The target is the toxin component of a bacterial toxin-antitoxin system, or possibly one domain of it: MEFEFDSNKSAINKTKHGIDFIEAQKLWTDVNRIEISARTEDEARFLVIAKIADKHWSGVITYRNDKIRIISVRRSRNEEVKIYES

The starting antibody Fv, with each chain numbered sequentially: VH: QVQLVQSGAEVKKPGSSVKVSCKASGGTSKILSISWVRQAPGQGLEWMGWIIFALGTTNYAQKFQGRVIITADESSNTAYMELNSLKSEDTAVYYCAKLMLVPIYRSGLTFGQVLDIWGQGTMVTVSS VL: DIVLTQTPLSLPVSLGDQASISCRSSQSTSPLIGHTDVHWYLQKPGQSPKLLIYKISNRFSGVPDRFSGSGSGTDFTLKISRVEAEDLGVYFCSQADLYMRPTFGAGTKLELK

Structure prediction before any mutation:
């Protein structure tokens, strides 16, 4: 499983949300992570809901050239936690 | 065991609208997502769209974009499908079906477009 | 949109026969993207469709082990090792595209000779 991302966006994400896109790769170690379609017009995007330790995170990703491109990551909203814990 | 119970058959005139309900009942499980599929007499299955209840996110088949509206009431465990500007070609049985979470490669789960529980179907007849 | 081509469209059998139904897709499945696999449904006369096989080869709960699915890439097969009367009906394959938009094949009617 290979990842890619914009390093400037990763740094901004760390400042805004407390996680960069290197740390966010830990979401893929959660065997209970849930991936669902996100709303997109041109490029298919997916919402990944997963836990790191006891915290729920929601990442927006796309698939490019057999790689996972991480676009943004934030703490999960209550409705996203509800889906994960269902 | 979860069951999906749909509203009753409807007879409609061309140009009107229909709204079919799909209520999940039985057990303690909440429905996370519902898909709508129709079947014209003697024909195959045609996907119309789905909704994810908690997020309100929808996805519609291109053929129905602009005519179909799928909504959900999470508190009553009920999904709705409204089809507008009805034509005789819309005569069909309309099914709701539950989307199942399925494993992803290596690990994790997705709404992989697997429909594990289907409602009984609602016949909608459009005639002049 | 994905085009799923099922063959044959009609499959006459005797009870106890082995049956094989093909589904060919215009798009390959992806092991990285977990929602592009092929699934199989049975619709018995007068009934709603029911899930048989999901993700190519996994039998859904309560489905007898005489049903098996296989395939990769664009070619998928459903097999019934010994057809019983309760297996008669129309079989549909299904696959979703990258945007999680499913398509169904036209169906294969399994019927008595």
């Amino acid at each position: 499983m290979e990842f890619e991302f914009d390093s400037n966006k990763s740094a901004i994400n760390k400042t805004k949300h407390g996680i960069d896109f290197i740390e966010a790769q830990k979401l893929w170690t959660d065997v209970n992570r849930i991936e669902i379609s996100a709303r997109t017009e041109d490029e298919a995007r997916f919402l990944v809901i997963a836990k790191i330790a006891d915290k729920h995170w929601s990442g927006v990703i796309t698939y490019r050239n057999d790689k996972i491109r991480i676009i943004s990551v934030r703490r999960s909203r209550n409705e996203e936690v509800k889906i994960y814990e269902s | 065991q979860v069951q999906l119970v749909q509203s009753g058959a409807e007879v409609k005139k061309p140009g009107s609208s229909v709204k079919v309900s799909c209520k999940a009942s039985g057990g303690t499980s909440k429905i996370l997502s519902i898909s709508w599929v129709r079947q014209a007499p003697g024909q195959g299955l045609e996907w119309m769209g789905w909704i994810i209840f908690a997020l309100g996110t929808t996805n519609y088949a291109q053929k129905f974009q602009g005519r179909v509206i799928i909504t959900a009431d999470e508190s009553s465990n009920t999904a709705y499908m409204e089809l507008n500007s009805l034509k005789s070609e819309d005569t069909a049985v309309y099914y709701c079906a539950k989307l199942m979470l399925v494993p992803i490669y290596r690990s994790g789960l997705t709404f992989g477009q697997v429909l594990d529980i289907w409602g009984q179907g609602t016949m909608v007849t459009v005639s002049s | 949109d994905i085009v799923l081509t099922q063959t044959p469209l009609s499959l006459p059998v005797s009870l106890g026969d082995q049956a094989s139904i093909s589904c060919r897709s215009s798009q390959s499945t992806s092991p990285l993207i977990g929602h592009t696999d092929v699934h199989w449904y049975l619709q018995k006369p007068g009934q709603s469709p029911k899930l048989l096989i999901y993700k190519i080869s996994n039998r859904f709960s309560g489905v007898p082990d005489r049903f098996s699915g296989s395939g990769s890439g664009t070619d998928f097969t459903l097999k019934i090792s010994r057809v019983e009367a309760e297996d008669l009906g129309v079989y549909f394959c299904s696959q979703a595209d990258l945007y999680m938009r499913p398509t169904f094949g036209a169906g294969t009617k399994l019927e008595l000779k």

All structures and outcomes here are computed predictions of the interface, not measurements.

## Step 1: Heavy 52, 105 and 108

Are heavy I52T, Y105F and G108R likely to gain or lose affinity? They are predicted to lose a great deal.

In CDR-H2, I52 rests against target I36. In CDR-H3, Y105 has no stable contact, while G108 shares a backbone hydrogen bond with target V31. The variant has no reliable pose. Arginine may not fit where glycine does, but no mutation is isolated.

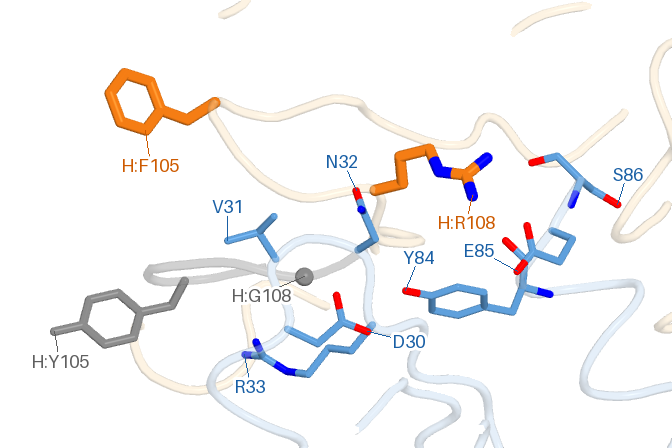
Heavy G108R and Y105F overlaid on the earlier pose near target V31, R33 and S86, with old side chains gray, new ones orange and target residues blue. In every panel, a dashed line is a polar contact in that particular model; the discussion ignores those that don't recur across predictions.

## Step 2: Heavy 109 and 110

Are heavy L109I and T110P better, worse or a tie? Far worse, by prediction.

These CDR-H3 residues hydrogen-bond to the target backbone, L109 at R33 and E35, and T110 at E35. The variant cannot be placed confidently. Proline lacks a backbone NH and restricts the chain, so it may disturb this pairing, though L109I could contribute.

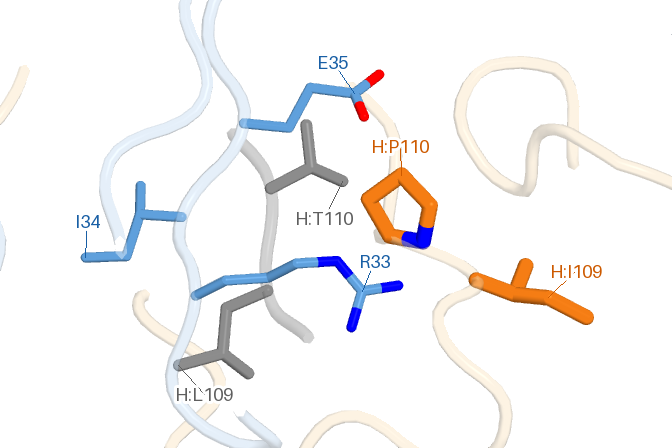
Heavy T110P and L109I overlaid on the earlier pose beside target R33, I34 and E35.

## Step 3: Heavy 110

Is there any binding penalty from heavy T110S? None is predicted, and no bonus either.

Serine loses threonine's hydrogen bond and only grazes target E35. Neighbouring heavy F111 gains a backbone bond to E35 and contacts with target I34 and I83, which may compensate. The starting design stays the current lead.

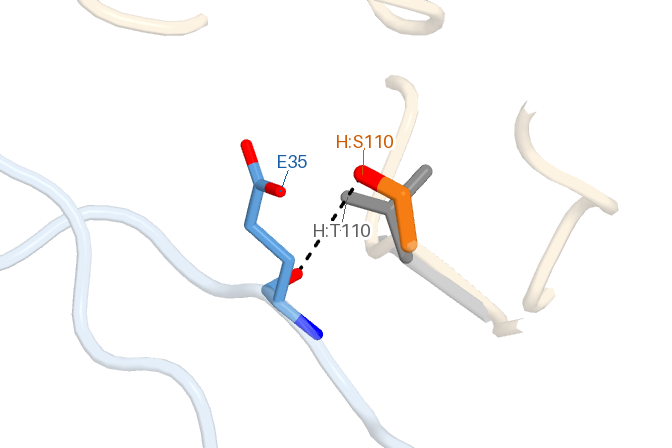
Heavy T110S beside target E35.

## Step 4: Heavy 115

What is heavy L115E likely to do to binding? It is predicted to enhance it greatly, and the variant becomes the current lead.

Neither residue holds a contact from this CDR-H3 position, so the effect seems indirect. Heavy Y105 now pairs with the backbone of target E35, and heavy I104 moves from E35 to target I36. Replacing a hydrophobic side chain with a charged one may favor a different loop shape.

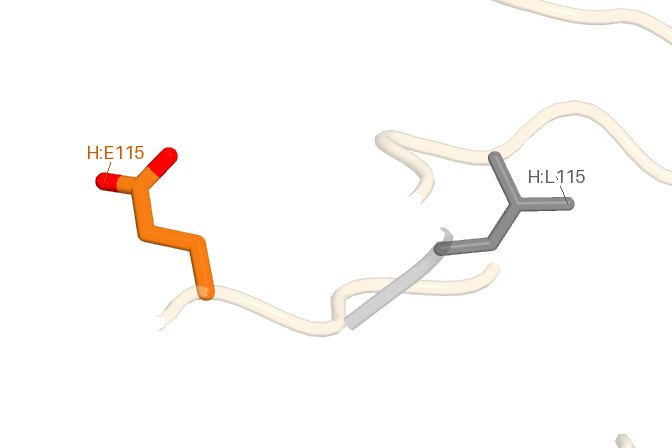
Heavy L115E, with the old binder overlaid on the new pose and no target residue close enough to draw.

## Step 5: Heavy 55

Is heavy L55F expected to keep, gain or lose binding? It is expected to lose heavily.

In CDR-H2, leucine touches target I36, E79 and I83, whereas phenylalanine keeps only I36. Heavy A54 also loses target I83, and heavy S107 its bond to target V31. In this setting, the larger ring seems to unsettle the fit.

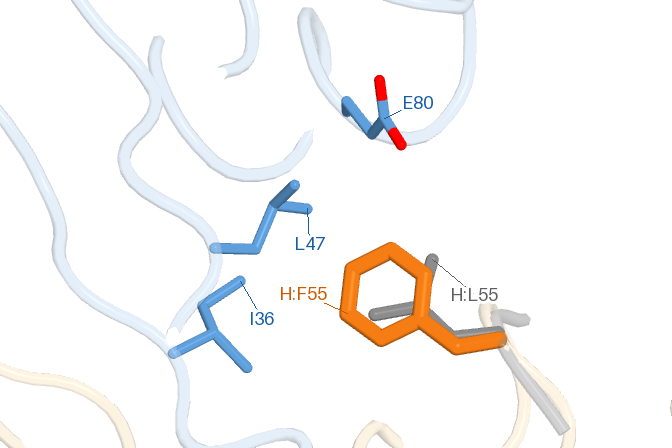
Heavy L55F near target I36, L47 and E80, with the old binder overlaid on the new pose.

## Step 6: Heavy 55, light 32 and 99

Would heavy L55F with light L32I and Y99N gain or lose affinity? Likely neither; predicted affinity holds, and the current lead stands.

F55 now reaches target I36, L47, E79 and I83. In CDR-L1, I32 keeps target Y63, D66 and I68 but gives up M1 and K67. In CDR-L3, N99 only brushes target S37 and A44, where tyrosine lay against T40 and A44. The ring's fit apparently depends on the accompanying mutations.

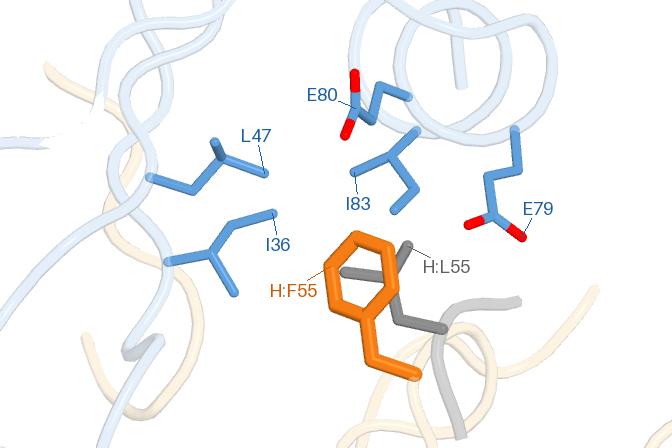
Heavy L55F among target I36, L47, E79, E80 and I83.

## Step 7: Heavy 54 and 103

Do heavy A54F and P103Y rate as better, worse or a tie? They are computed to be much worse.

A54 in CDR-H2 sits against target I83, and P103 in CDR-H3 skims target E35 through S37. No dependable pose emerges afterward. Either aromatic ring could crowd a space that suits a small residue.

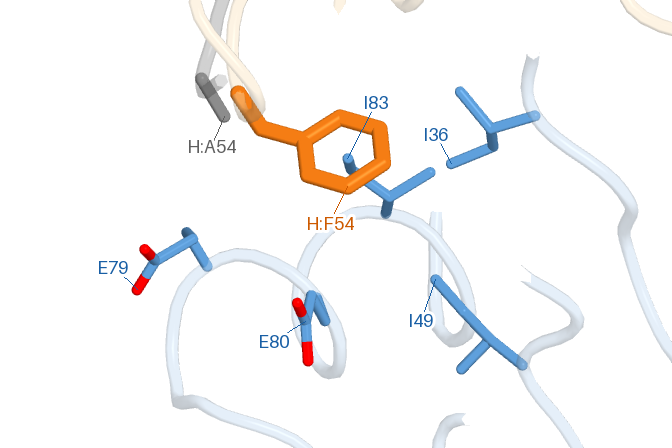
Heavy A54F overlaid on the earlier pose near target I36, E79, E80 and I83.

## Step 8: Heavy 106, light 33 and 99

Is there a penalty from heavy R106M with light I33F and Y99N? Yes, a large predicted one.

R106 in CDR-H3 touches target I34 and hydrogen-bonds to the backbone of target I83 and S86. Light I33 in CDR-L1 meets target Y63, and light Y99 meets T40 and A44. The variant's pose is unresolved. Methionine cannot replace arginine's side-chain hydrogen bonds, which is one possible cause.

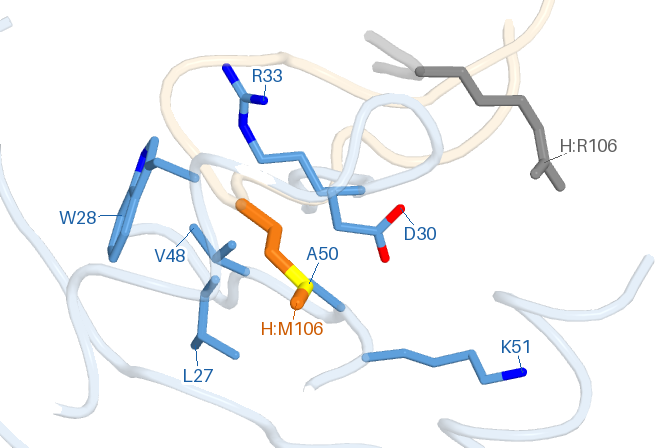
Heavy R106M overlaid on the earlier pose near target W28, D30 and R33.

## Step 9: Light 99

What is light Y99N alone likely to do? Next to nothing, the model predicts, so the current lead stands.

Asparagine keeps target A44 and loses T40. The ring seems dispensable, which points toward the other mutations in step 8.

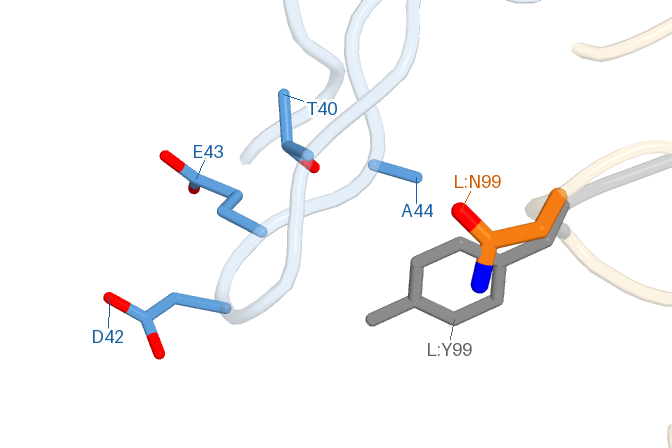
Light Y99N near target T40, D42, E43 and A44.

## Step 10: Heavy 55, light 32 and 34

Should heavy L55F with light L32I and G34P keep, gain or lose binding? They are expected to gain, and all are carried into the current lead.

F55 touches target I36, L47 and I83, and I32 lies against target Y63, D66 and I68. In CDR-L1, P34 reaches target E35, where glycine had no lasting contact. Comparison with steps 6 and 9 suggests that proline helps, perhaps by stiffening the loop, though it is never tried alone.

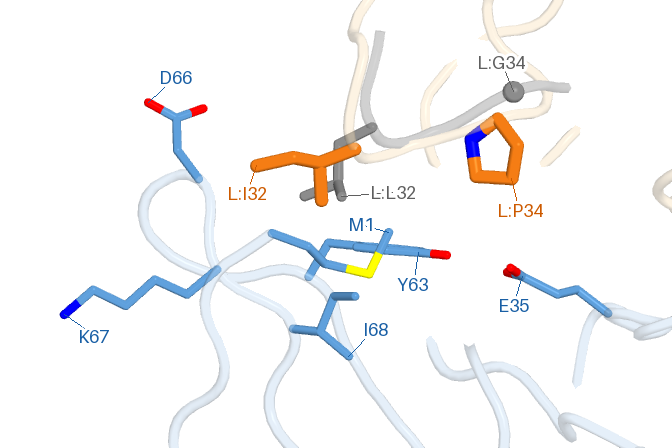
Light L32I and G34P near target E35, Y63, D66 and I68.

## Step 11: Light 98

Is light L98M likely to gain or lose affinity? Predicted affinity stays about level, and leucine remains.

In CDR-L3, leucine nestles against target A44 and Y63, while methionine only grazes them and F46. This spot appears to tolerate a looser hydrophobic fit.

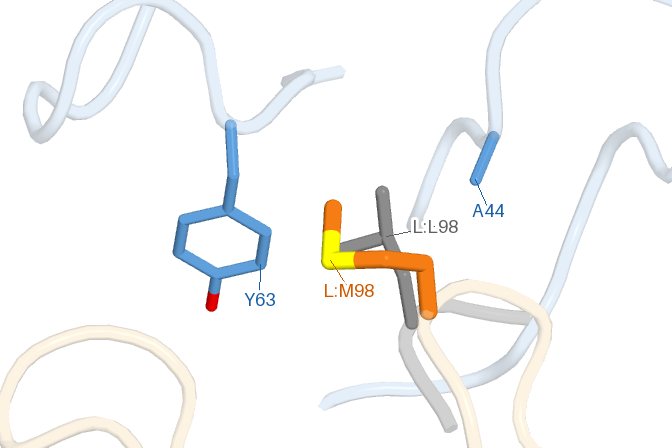
Light L98M beside target A44 and Y63.

## Step 12: Heavy 101 and 111

Are heavy L101N and F111P better, worse or a tie? Better, by prediction, and both join the current lead.

Neither CDR-H3 position has a persistent target contact before or after, so contacts do not explain the gain. The pair may help hold the loop in shape.

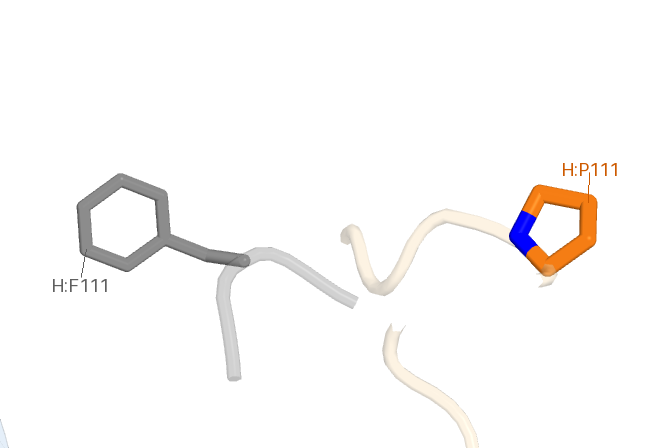
Heavy F111P, with the old binder overlaid on the new pose and no target residue close enough to draw.

## Step 13: Heavy 32, 52 and 107

Do heavy L32N, I52Y and S107E carry a binding penalty? Yes, a penalty is predicted.

In CDR-H1, N32 loses leucine's faint contact with target I83 and S86, while in CDR-H2, Y52 meets target I36 more fully. In CDR-H3, E107 forms a salt bridge with target R33 and keeps the backbone pairing, but loses serine's other bonds to the backbone of V31 and R33. Those bonds may outweigh the charge pair, though the mutations cannot be separated.

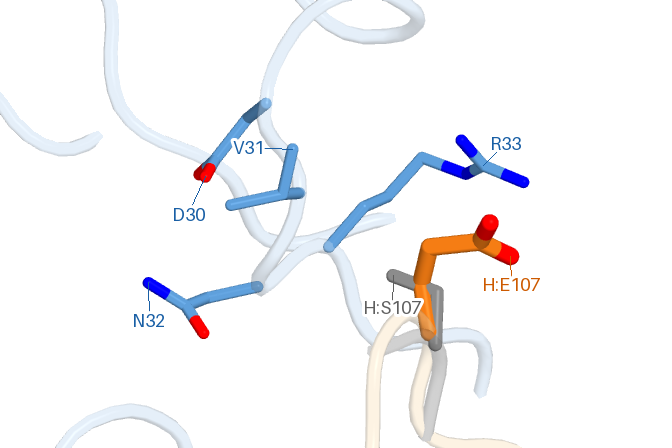
Heavy S107E beside target D30, V31, N32 and R33.

## Step 14: Heavy 57, 59 and 103

What are heavy T57I, N59P and P103E likely to do to binding? They are predicted to diminish it sharply.

In CDR-H2, position 57 stays peripheral and position 59 keeps target T40. E103 loses proline's backbone bond to target S37, and light L98 leaves target A44 and Y63. As in step 7, proline may be needed to position CDR-H3, but it is never replaced alone.

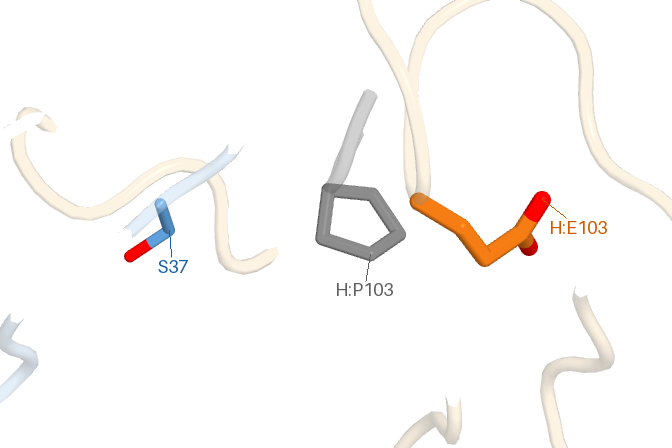
Heavy P103E beside target S37.

## Step 15: Heavy 54, 58 and 104

Will heavy A54V, T58Y and I104L keep, gain or lose binding? They are expected to keep it, leaving the current lead unchanged.

In CDR-H2, V54 picks up target E79 as heavy F55 loses it, and Y58 makes a backbone hydrogen bond with target T40. In CDR-H3, L104 adds target I34 to the contact with I36. The new contacts bring no evident net benefit.

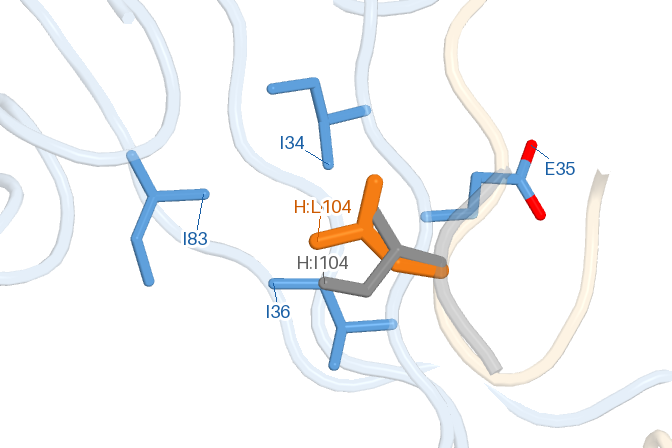
Heavy I104L among target I34, E35, I36 and I83.

## Step 16: Heavy 105 and 106, light 99

Would heavy Y105I and R106K with light Y99R gain or lose affinity? They are predicted to lose it.

I105 preserves the backbone pairing with target E35. K106 still touches target I34 but loses arginine's bonds to I83 and S86. Light R99 extends its bonding from the backbone of target D42 to T40 and E41, while light L98 loses its contacts. Lysine offers fewer hydrogen-bond donors than arginine, a plausible but unisolated cause.

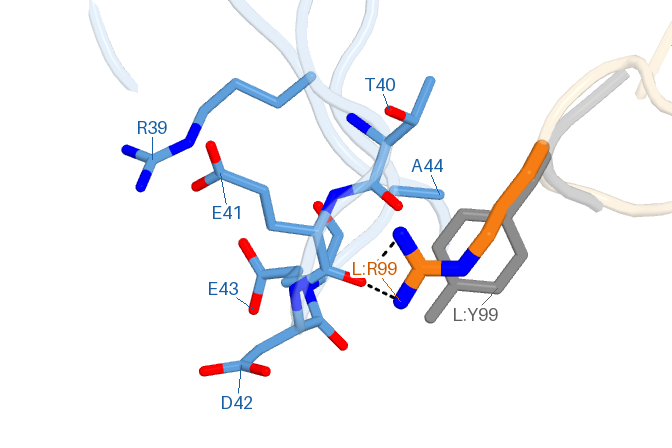
Light Y99R beside target R39 through A44.

## The resulting design

The best design overall comes from step 12 and is predicted to bind far better than the start, with a confidently modelled interface. It carries heavy L55F, L101N, F111P and L115E, and light L32I and G34P.

Its sequence: VH: QVQLVQSGAEVKKPGSSVKVSCKASGGTSKILSISWVRQAPGQGLEWMGWIIFAFGTTNYAQKFQGRVIITADESSNTAYMELNSLKSEDTAVYYCAKLMNVPIYRSGLTPGQVEDIWGQGTMVTVSS VL: DIVLTQTPLSLPVSLGDQASISCRSSQSTSPIIPHTDVHWYLQKPGQSPKLLIYKISNRFSGVPDRFSGSGSGTDFTLKISRVEAEDLGVYFCSQADLYMRPTFGAGTKLELK

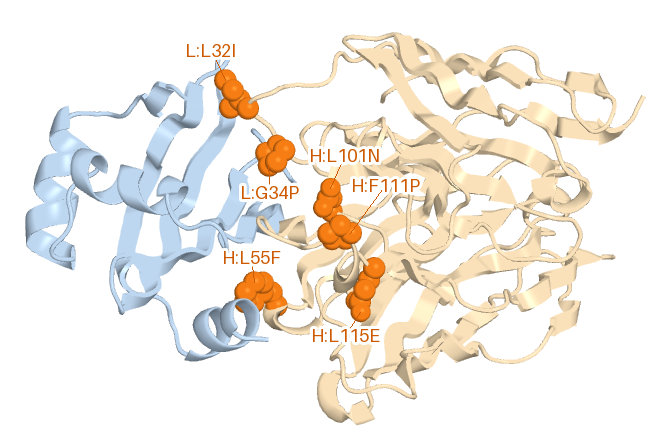
The whole final complex, with the target pale blue, the binder pale orange and side chains that differ from the start as orange spheres.

The predictions favor a CDR-H3 that pairs backbone to backbone along the target: heavy P103 with S37, Y105 with E35, S107 with R33 and G108 with V31. Serine at heavy 107 and arginine at heavy 106 add hydrogen bonds, the latter to target I83 and S86. Behind these contacts, glutamate at heavy 115 and the N101 and P111 pair seem to help indirectly.

Hydrophobic side chains suit the rest. Heavy I104 covers target I36, and heavy F55 spans I36, L47, E79 and I83, though that ring fares well only alongside light-chain mutations. Light I32, I33 and L98 gather around target Y63, light H35 and M100 meet F46, and light P34 rests on E35. Light 99 tolerates asparagine.

The predictions discourage replacing heavy P103, R106, S107 or G108, or putting a large ring at heavy 54, although each warning comes from combined mutations. They give no support to adding a salt bridge at the expense of hydrogen bonds to the target's backbone.